The target is the divalent-cation tolerance protein CutA from Thermomonosporaceae.

Target sequence: MTDYLQVSTTVDSRDAGMALIRSAVEARLAASGQVFGPAGSVFRHLDELGTGEEWQVFLRTTSDRYSELEKHLVDEHPWDNPEVTYTVIDGGSARYLEWLRRETTS

Starting minibinder sequence: SKSLLSKEMAEKFKQGLIKYAKAIETKAAWRTADDVYNLVKKLGVGAKVEKKGDKFIWIIELLSGEIKRFSSLTDAMKFLKKLSQ

The two are predicted to dock like this:
């Protein structure tokens, strides 16, 4: 059974997000993606409550491509431990999901 | 097995990183600071921060005795990542 995935990572600018999406789509590791932001965030780093801005990147792919996509995103990310997570797309319109699978087939 | 990074030096360096991240207030700055701290601890290198006016200078002392100075925390992170490979 093939799962469809929405993959999430964060970057420090719109241009950085667009570059990640472009490289992933060019490699057919993702069918599409979007950058959202700026977003305010709250987190804990260095045992301190911090705040800051970030840009959310979403990518759409299939379970077959996920491991290679994750490696691509981690390798291109400036941080040692970047945020790379996914959720399963439990359903969608058939023609859209067919296109998604076709565009992530190498 | 030898480390140039004393507990006192590590804590002082951590406080410098926090001061830097608070001044910038981006998630990227906090993540870079966190990554640098973890790399410095992993490698056991000497680490200090000097502030000249509004600028931070990051100082890394290698076990060889060589001292590296960075005006960009991102550049320090890239150097430390290469060293850890």
């Amino acid at each position: 059974m093939t799962d469809y995935l929405q993959v999430s990572t964060t970057v420090d600018s719109r241009d950085a997000g667009m570059a990640l999406i472009r490289s992933a789509v060019e490699a057919r590791l993702a069918a599409s993606g979007q950058v959202f932001g700026p977003a305010g965030s709250v987190f804990r780093h260095l045992d301190e409550l911090g705040t800051g801005e970030e840009w959310q990147v979403f990518l759409r792919t299939t379970s077959d491509r996920y491991s290679e996509l994750e490696k691509h995103l981690v390798d291109e990310h400036p941080w040692d431990n970047p945020e790379v997570t996914y959720t399963v797309i439990d359903g969608g319109s058939a023609r859209y999901l067919e296109w998604l699978r076709r565009e992530t087939t190498s | 097995s030898k480390s140039l990074l004393s507990k006192e030096m590590a804590e002082k360096f951590k406080q410098g990183l926090i001061k830097y991240a608070k001044a910038i207030e981006t998630k990227a700055a906090w993540r870079t600071a966190d990554d640098v701290y973890n790399l410095v601890k992993k490698l056991g290198v000497g680490a200090k921060v000097e502030k000249k006016g509004d600028k931070f200078i990051w100082i890394i002392e290698l076990l060889s005795g060589e001292i590296k100075r960075f005006s960009s925390l991102t550049d320090a992170m890239k150097f430390l990542k290469k060293l850890s490979q």

All structures and binding effects described here are computed predictions, and none has been measured.

## Variant 1: K27D+W30S

K27D+W30S comes out far behind the starting design in the prediction, with no reliable binding pose. In the starting binder's second helix, Lys27 forms salt bridges with the target's Glu54 and Glu83, while Trp30 lies against its Phe43, His45, Leu46, Glu48 and Gly50. Aspartate brings a negative charge toward those glutamates, and serine cannot cover the surface of an indole ring. Either could explain the loss.

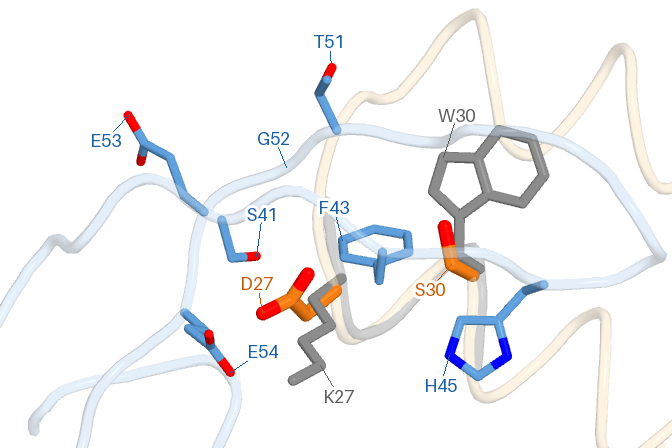
K27D+W30S is laid onto the earlier pose near target Phe43, His45 and Glu54, with old side chains gray, new ones orange and target residues blue. Only one of the repeated predictions is pictured each time, with dashes for its possible hydrogen bonds; a bond that most other predictions lack is treated as absent in the text.

## Variant 2: K22L+A33I+Y37V

With K22L+A33I+Y37V, the prediction puts the design far behind the incumbent, the best design so far, and yields no dependable complex. Leucine cannot reproduce the salt bridge from Lys22, in the binder's first helix, to target Glu48. Beside target Leu46, valine offers less surface than the binder's Tyr37, and isoleucine adds branched bulk where Ala33 made only a glancing contact.

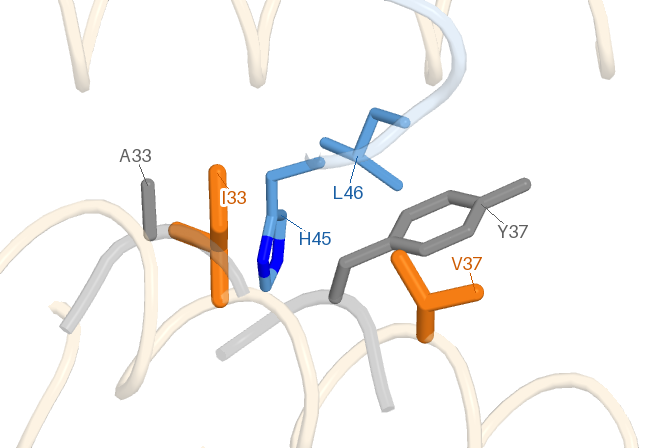
A33I and Y37V are shown beside target His45 and Leu46.

## Variant 3: W30T+R31V+K81L

W30T+R31V+K81L also comes out far behind, its predicted placement uncertain. The binder gives up the broad Trp30 contact together with Arg31, which rested on target His45 and Trp79 and hydrogen-bonded to the Asn81 backbone. Threonine and valine are probably too short to span these surfaces, and both favor helices less. The binder's Lys81, in the third helix, was only marginally involved.

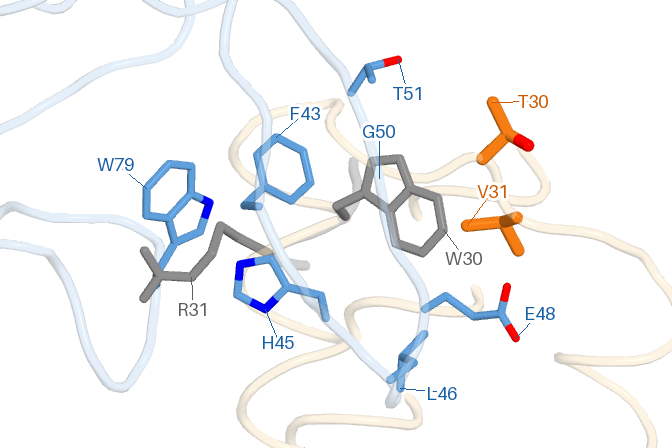
W30T and R31V are laid onto the earlier pose near target Phe43, His45 and Trp79.

## Variant 4: K14G+K22R+Y37H

The prediction places K14G+K22R+Y37H behind the incumbent. The binder's Arg22 preserves the salt bridge to target Glu48, and its His37 still meets target Leu46. Gly14, however, loses the contact that the lysine's hydrocarbon stem made with that leucine. Thinner coverage of Leu46 is a plausible cause, as is glycine's tendency to loosen a helix.

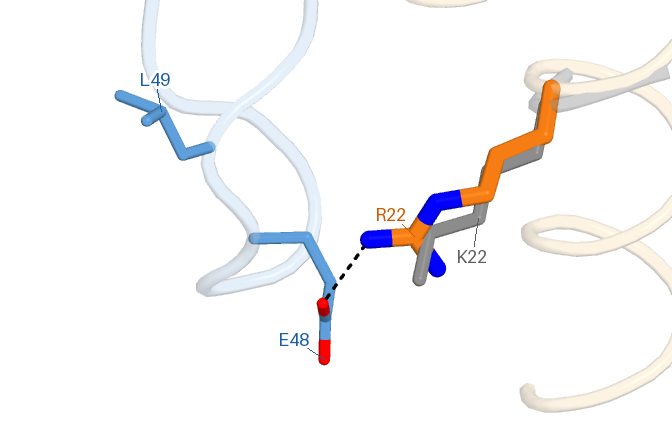
K22R is shown with target Glu48 and Leu49.

## Variant 5: E25D+K27L

E25D+K27L comes out behind in the prediction. The binder's Leu27 still sits against target Phe43 and Glu54 and now reaches Trp79, but the salt bridges and the backbone hydrogen bond to target Glu53 are gone. Binder loop residue 25 remains peripheral, while Trp30 slips away from target Gly50. Nonpolar packing alone seems an incomplete substitute for lysine in this acidic neighborhood.

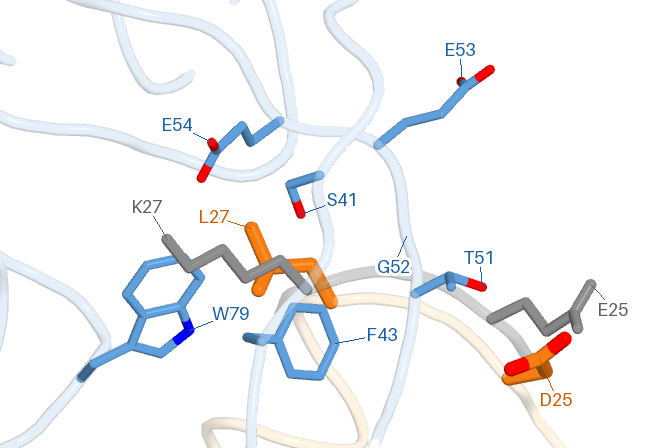
E25D and K27L are shown near target Phe43, Glu53, Glu54 and Trp79.

## Variant 6: L17Y+K22R+M77V

For L17Y+K22R+M77V, the predicted result is far behind the incumbent, without a credible pose. Arg22 kept its salt bridge in variant 4, so suspicion falls on the other mutations. Tyrosine may crowd the binder at position 17, where leucine only grazed target Leu46, and valine may not reach target Pro78 as Met77 did from the third helix.

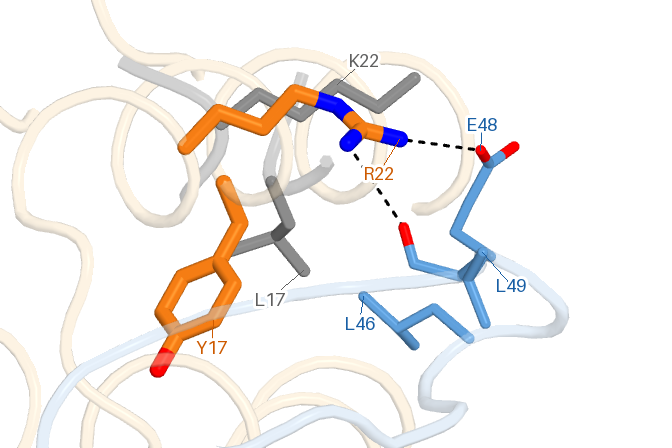
L17Y and K22R are shown beside target Leu46 and Glu48.

## Variant 7: A33M+M77F

A33M+M77F comes out level with the incumbent in the prediction and is not retained. The binder's Met33 reaches target His45 and Leu46, but its Ile18 and Trp30 lose touch with Leu46. At binder position 77, phenylalanine meets target Asp80 in place of Pro78, and Lys81 gains a salt bridge to that aspartate. The larger side chains appear to redistribute contact with little net benefit.

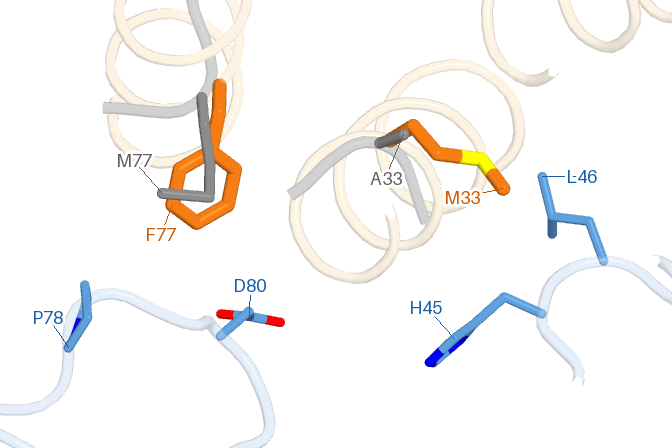
A33M and M77F are shown with target His45, Leu46, Pro78 and Asp80.

## Variant 8: I18N+E25A+K27R

Far behind is where I18N+E25A+K27R comes out in the prediction, which finds no convincing complex. Ile18, in the binder's first helix, supplied a nonpolar surface for target Leu46 and Glu48, and polar asparagine is a poor replacement. This is a likely cause, though not an isolated one, since the binder's Glu25 was peripheral and Arg27 conserves the positive charge.

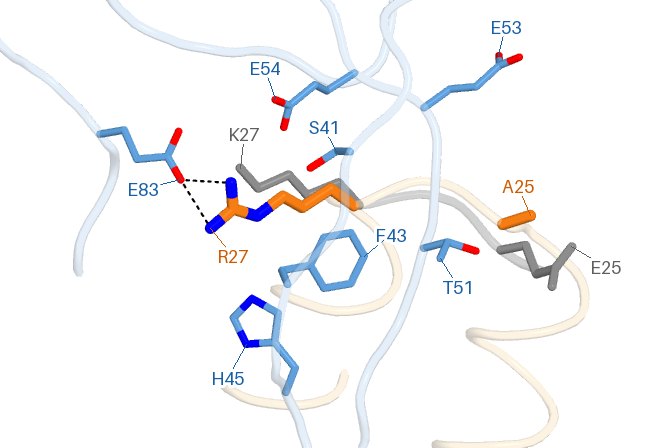
E25A and K27R are shown near target Phe43, Glu53, Glu54 and Glu83.

## Variant 9: K27R+R31E

The prediction leaves K27R+R31E about even with the incumbent, which stays in place. The binder's Arg27 keeps the salt bridges to target Glu54 and Glu83, adds a hydrogen bond to Thr10 and reaches Trp79. Its Glu31 retains contact with target His45 but loses Trp79 and the Asn81 backbone. Gains and losses may cancel, and arginine at 27 is evidently tolerable in this setting.

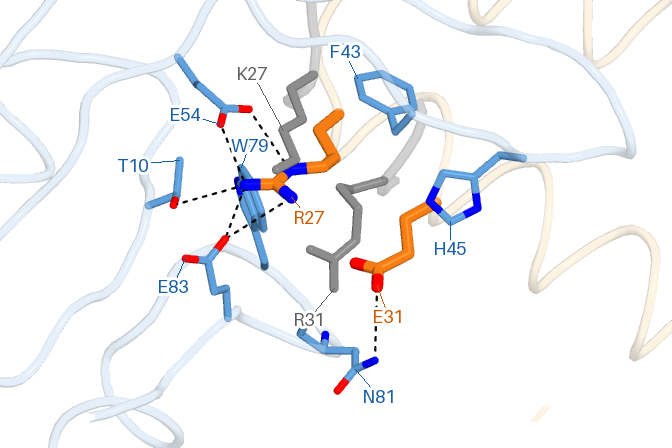
K27R and R31E are shown among target Thr10, His45, Glu54, Trp79 and Glu83.

## Variant 10: A28W+W30F+D34I

A28W+W30F+D34I comes out far behind in the prediction, with no settled pose. The binder's small Ala28 lay against target Asp12 and Trp79, where tryptophan may not fit. Phe30 stays aromatic but offers a smaller ring, and Ile34 cannot make the hydrogen bond that Asp34 formed with target His45. The separate costs of these mutations cannot be distinguished.

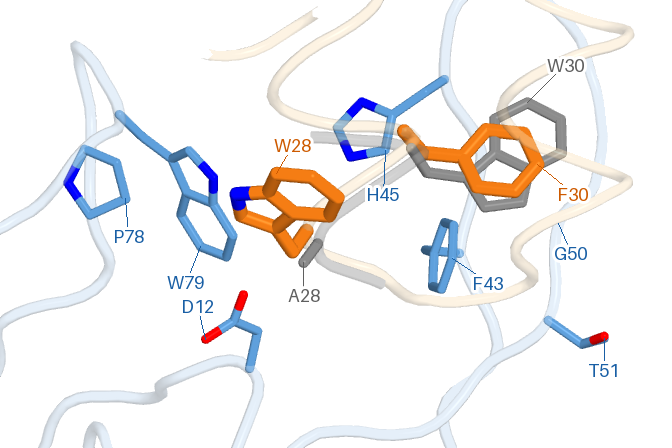
A28W and W30F are shown near target Asp12, Phe43, His45 and Trp79.

## Variant 11: R31Q+T32I+D34E

R31Q+T32I+D34E comes out ahead in the prediction and becomes the incumbent, carrying all its mutations forward. The binder's Gln31 still lies on target His45 and Trp79, and hydrogen-bonds to Trp79 instead of the Asn81 backbone. Its Ile32 packs against Trp79, which threonine only brushed. Glu34 keeps the bond to target His45 and, perhaps through its extra length, also bonds to the Leu46 backbone.

The design advances although the binder's Lys27 loses its salt bridges and Trp30 leaves target Leu46. A closer fit along the second helix may compensate, but no single mutation can take the credit.

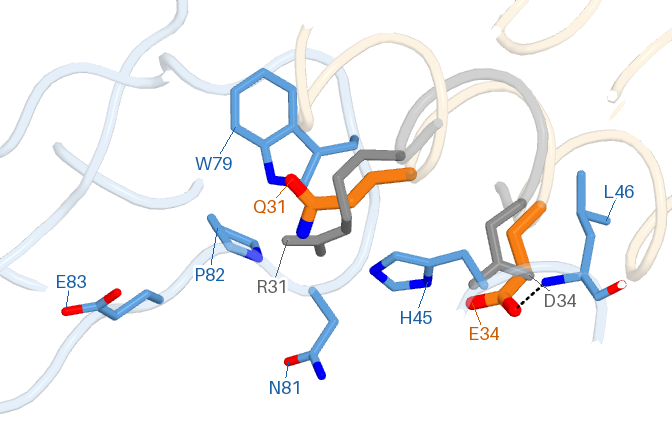
R31Q and D34E are shown with target His45, Leu46, Trp79 and Asn81.

## Variant 12: L4I+F56Y

With L4I+F56Y, the design comes out level in the prediction, and neither mutation is kept. Position 4 lies in a binder loop and position 56 in its second strand. Neither makes lasting contact with the target before or after these conservative substitutions, consistent with the unchanged standing.

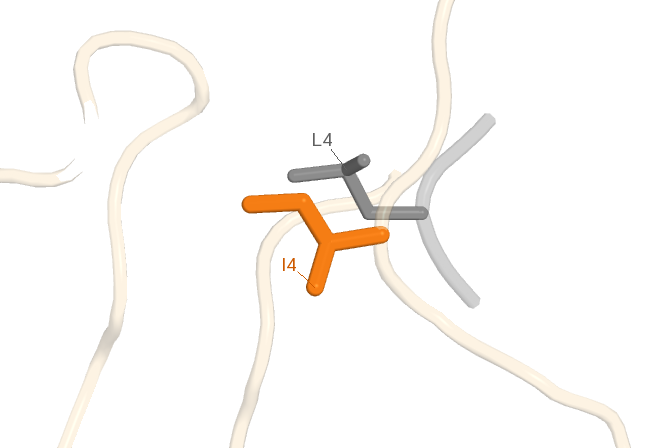
L4I is shown with no target residue close enough to be drawn.

## Variant 13: L17I+D35Y

The prediction puts L17I+D35Y behind the incumbent. Binder residue 17 remains at the fringe of target Leu46. Tyr35 still touches target Asp80 and removes the close approach of like charges, but loses the hydrogen bond that the binder's Asp35 made with that residue's backbone. The bond may be worth more than the relief from repulsion, although isoleucine could also disturb the first helix.

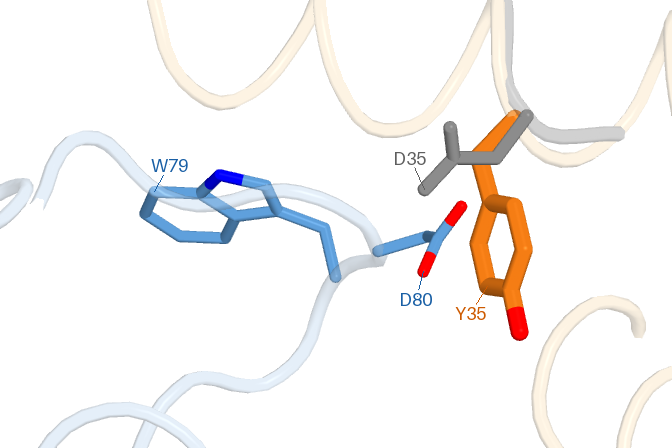
D35Y is shown beside target Trp79 and Asp80.

## Variant 14: T26S+I32T

T26S+I32T comes out neither ahead nor behind in the prediction, so the incumbent stands. In the binder's loop, Ser26 skims target Gly52 and Glu53 as threonine did. Restoring Thr32 removes the packing against target Trp79, while the binder's Lys27 regains its salt bridge to Glu54. Ile32 therefore seems dispensable here and is unlikely to explain variant 11 alone.

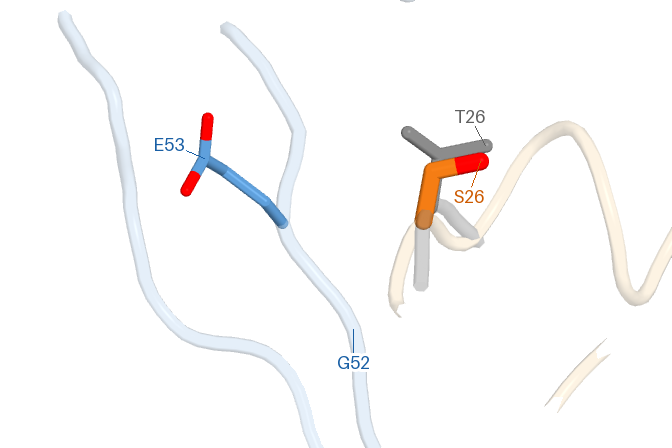
T26S is shown near target Gly52 and Glu53.

## Variant 15: E25K+L43N+M77H

E25K+L43N+M77H comes out ahead in the prediction, and all its mutations pass into the new incumbent. The binder's Met77 had packed against target Pro78 and Trp79, whereas His77 hydrogen-bonds to the Pro78 backbone and to Asp80, a good chemical match for this loop's exposed oxygens. Binder residue 25 keeps its backbone bond to target Glu53, and lysine's charge may suit that acidic stretch better. The binder's Asn43 lies off the interface. His77 gives the most visible explanation, but its effect is not isolated.

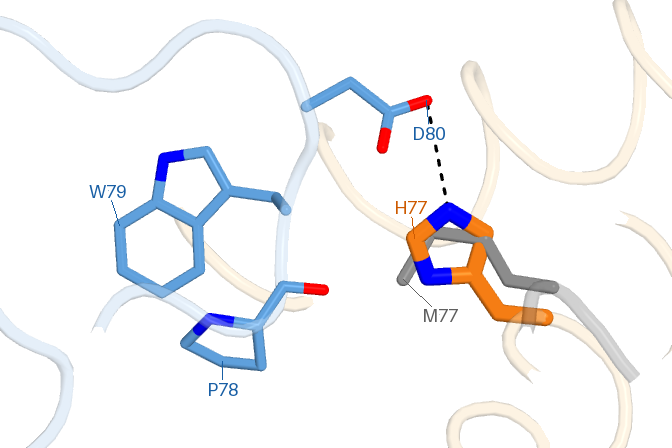
M77H is shown with target Pro78, Trp79 and Asp80.

## Variant 16: K14Y+I32V

The predicted outcome for K14Y+I32V is far behind the incumbent. Like the lysine it replaces, the binder's Tyr14 packs against target Leu46 and bonds to its backbone. Val32 largely withdraws from target Trp79, and the binder's Lys22 loses its salt bridge to Glu48. Since threonine was tolerated at 32, losing positive charge near target Asp47 and Glu48 may matter more, though the contacts do not fully explain so large a drop.

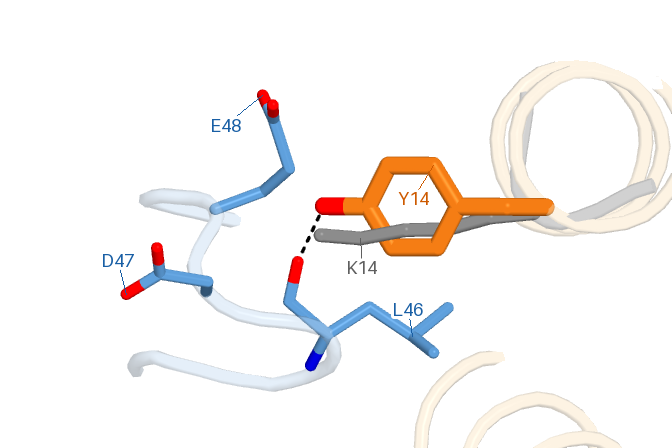
K14Y is shown beside target Leu46, Asp47 and Glu48.

## Variant 17: I18L+D35E+K81N

I18L+D35E+K81N likewise comes out far behind in the prediction. The binder's Leu18 keeps target Leu46 and adds Glu48, and its Glu35 extends to target Trp79 and the Asn81 backbone. Yet Glu35 remains close to the like charge of target Asp80, while Asn81 on the binder replaces lysine's salt bridge to that residue with a neutral hydrogen bond. Uncompensated repulsion may be responsible. The binder also loses Trp30's contact with target Glu48 and Gln31's bond to Trp79.

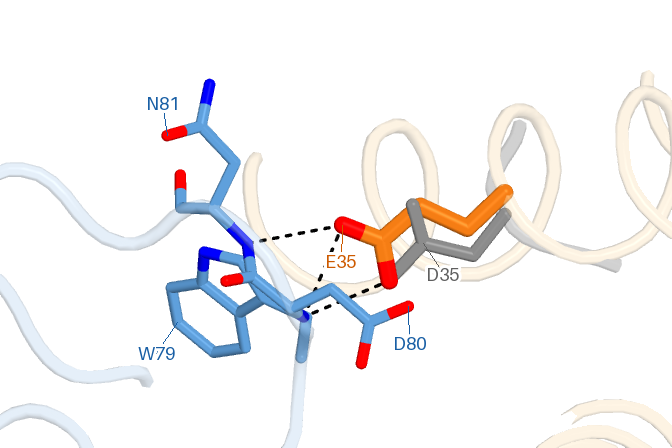
D35E is shown with target Trp79, Asp80 and Asn81.

## Variant 18: T26S+K27H+D35N

In the prediction, T26S+K27H+D35N comes out behind. The binder's Ser26 stays peripheral. Its His27 hydrogen-bonds to target His45 and Glu54 but loses the backbone pairing with Glu53. Asn35 removes the charge conflict with target Asp80 and bonds to it, though no longer through the backbone, while the binder's His77 loses its bonds to Pro78 and Asp80. The new interactions may thus displace more useful ones.

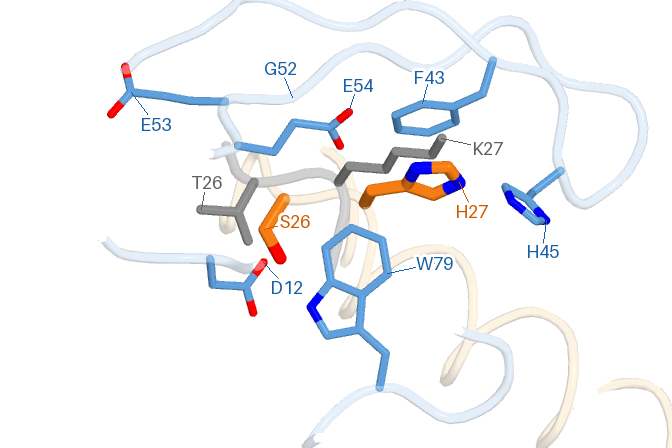
T26S and K27H are shown near target Phe43, His45, Glu53, Glu54 and Trp79.

## Variant 19: A28G+W58F

A28G+W58F comes out ahead in the prediction, and both mutations are retained. The binder's Ala28 had packed against target Asp12 and Trp79. Gly28 instead hydrogen-bonds to Asp12 through its backbone, and the binder's Thr26 gains a bond to the same residue. Removing the methyl group plausibly lets the carboxylate approach the beginning of the helix.

The gain comes despite the loss of hydrogen bonds from the binder's Lys14, Gln31 and His77 to target Leu46, Trp79 and Pro78, respectively. Phe58, in the binder's second strand, does not contact the target but could contribute through the fold.

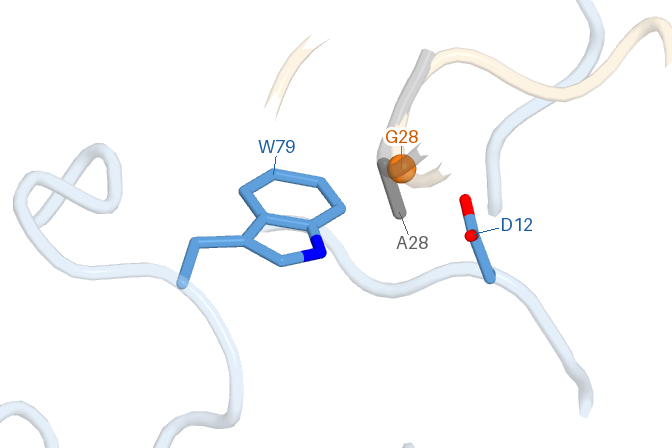
A28G is shown beside target Asp12 and Trp79.

## The resulting design

Variant 19 is the best design overall. It comes out far ahead of the start in the prediction, with a confidently modelled interface, and carries E25K+A28G+R31Q+T32I+D34E+L43N+W58F+M77H.

Final sequence: SKSLLSKEMAEKFKQGLIKYAKAIKTKGAWQIAEDVYNLVKKNGVGAKVEKKGDKFIFIIELLSGEIKRFSSLTDAHKFLKKLSQ

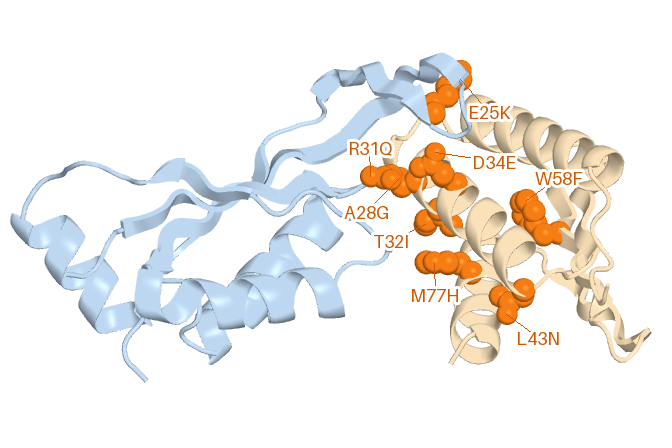
The final complex is shown with the target pale blue, the binder pale orange and the side chains that differ from the start as orange spheres.

## What the target wants from a binder

The predictions favor an interface centered on the binder's second helix, although every variant combines mutations, so each preference is an inference. Trp30 provides a broad aromatic surface for target Phe43, His45, Glu48 and Gly50, and every variant replacing it comes out far behind. Gln31 and Glu34 offer the reach and polarity to cover target His45, with Gln31 also meeting Trp79 and Glu34 bonding to the Leu46 backbone. Ile32 adds packing on Trp79 but appears optional.

Near the start of that helix, the predictions favor glycine at 28 and threonine at 26, both bonding to target Asp12. Position 27 suits a long, positive side chain that lies on target Phe43 and reaches Glu54, while the backbones of binder residues 25 and 27 pair with Glu53.

On one flank, target Leu46 is best covered by the binder's Ile18, Tyr37 and the stem of Lys14, with Lys14 and Lys22 supplying positive charge for target Asp47 and Glu48. On the other, target Asp80 is served by a hydrogen bond from the binder's His77, a salt bridge from Lys81 and a backbone contact from Asp35, which is favored despite its like charge.

The predictions argue against shrinking Trp30, adding bulk at 28, making position 18 polar, or removing the positive charges that face the target's acidic residues. They also caution against pursuing a new contact at the expense of those that already hold the helix in place.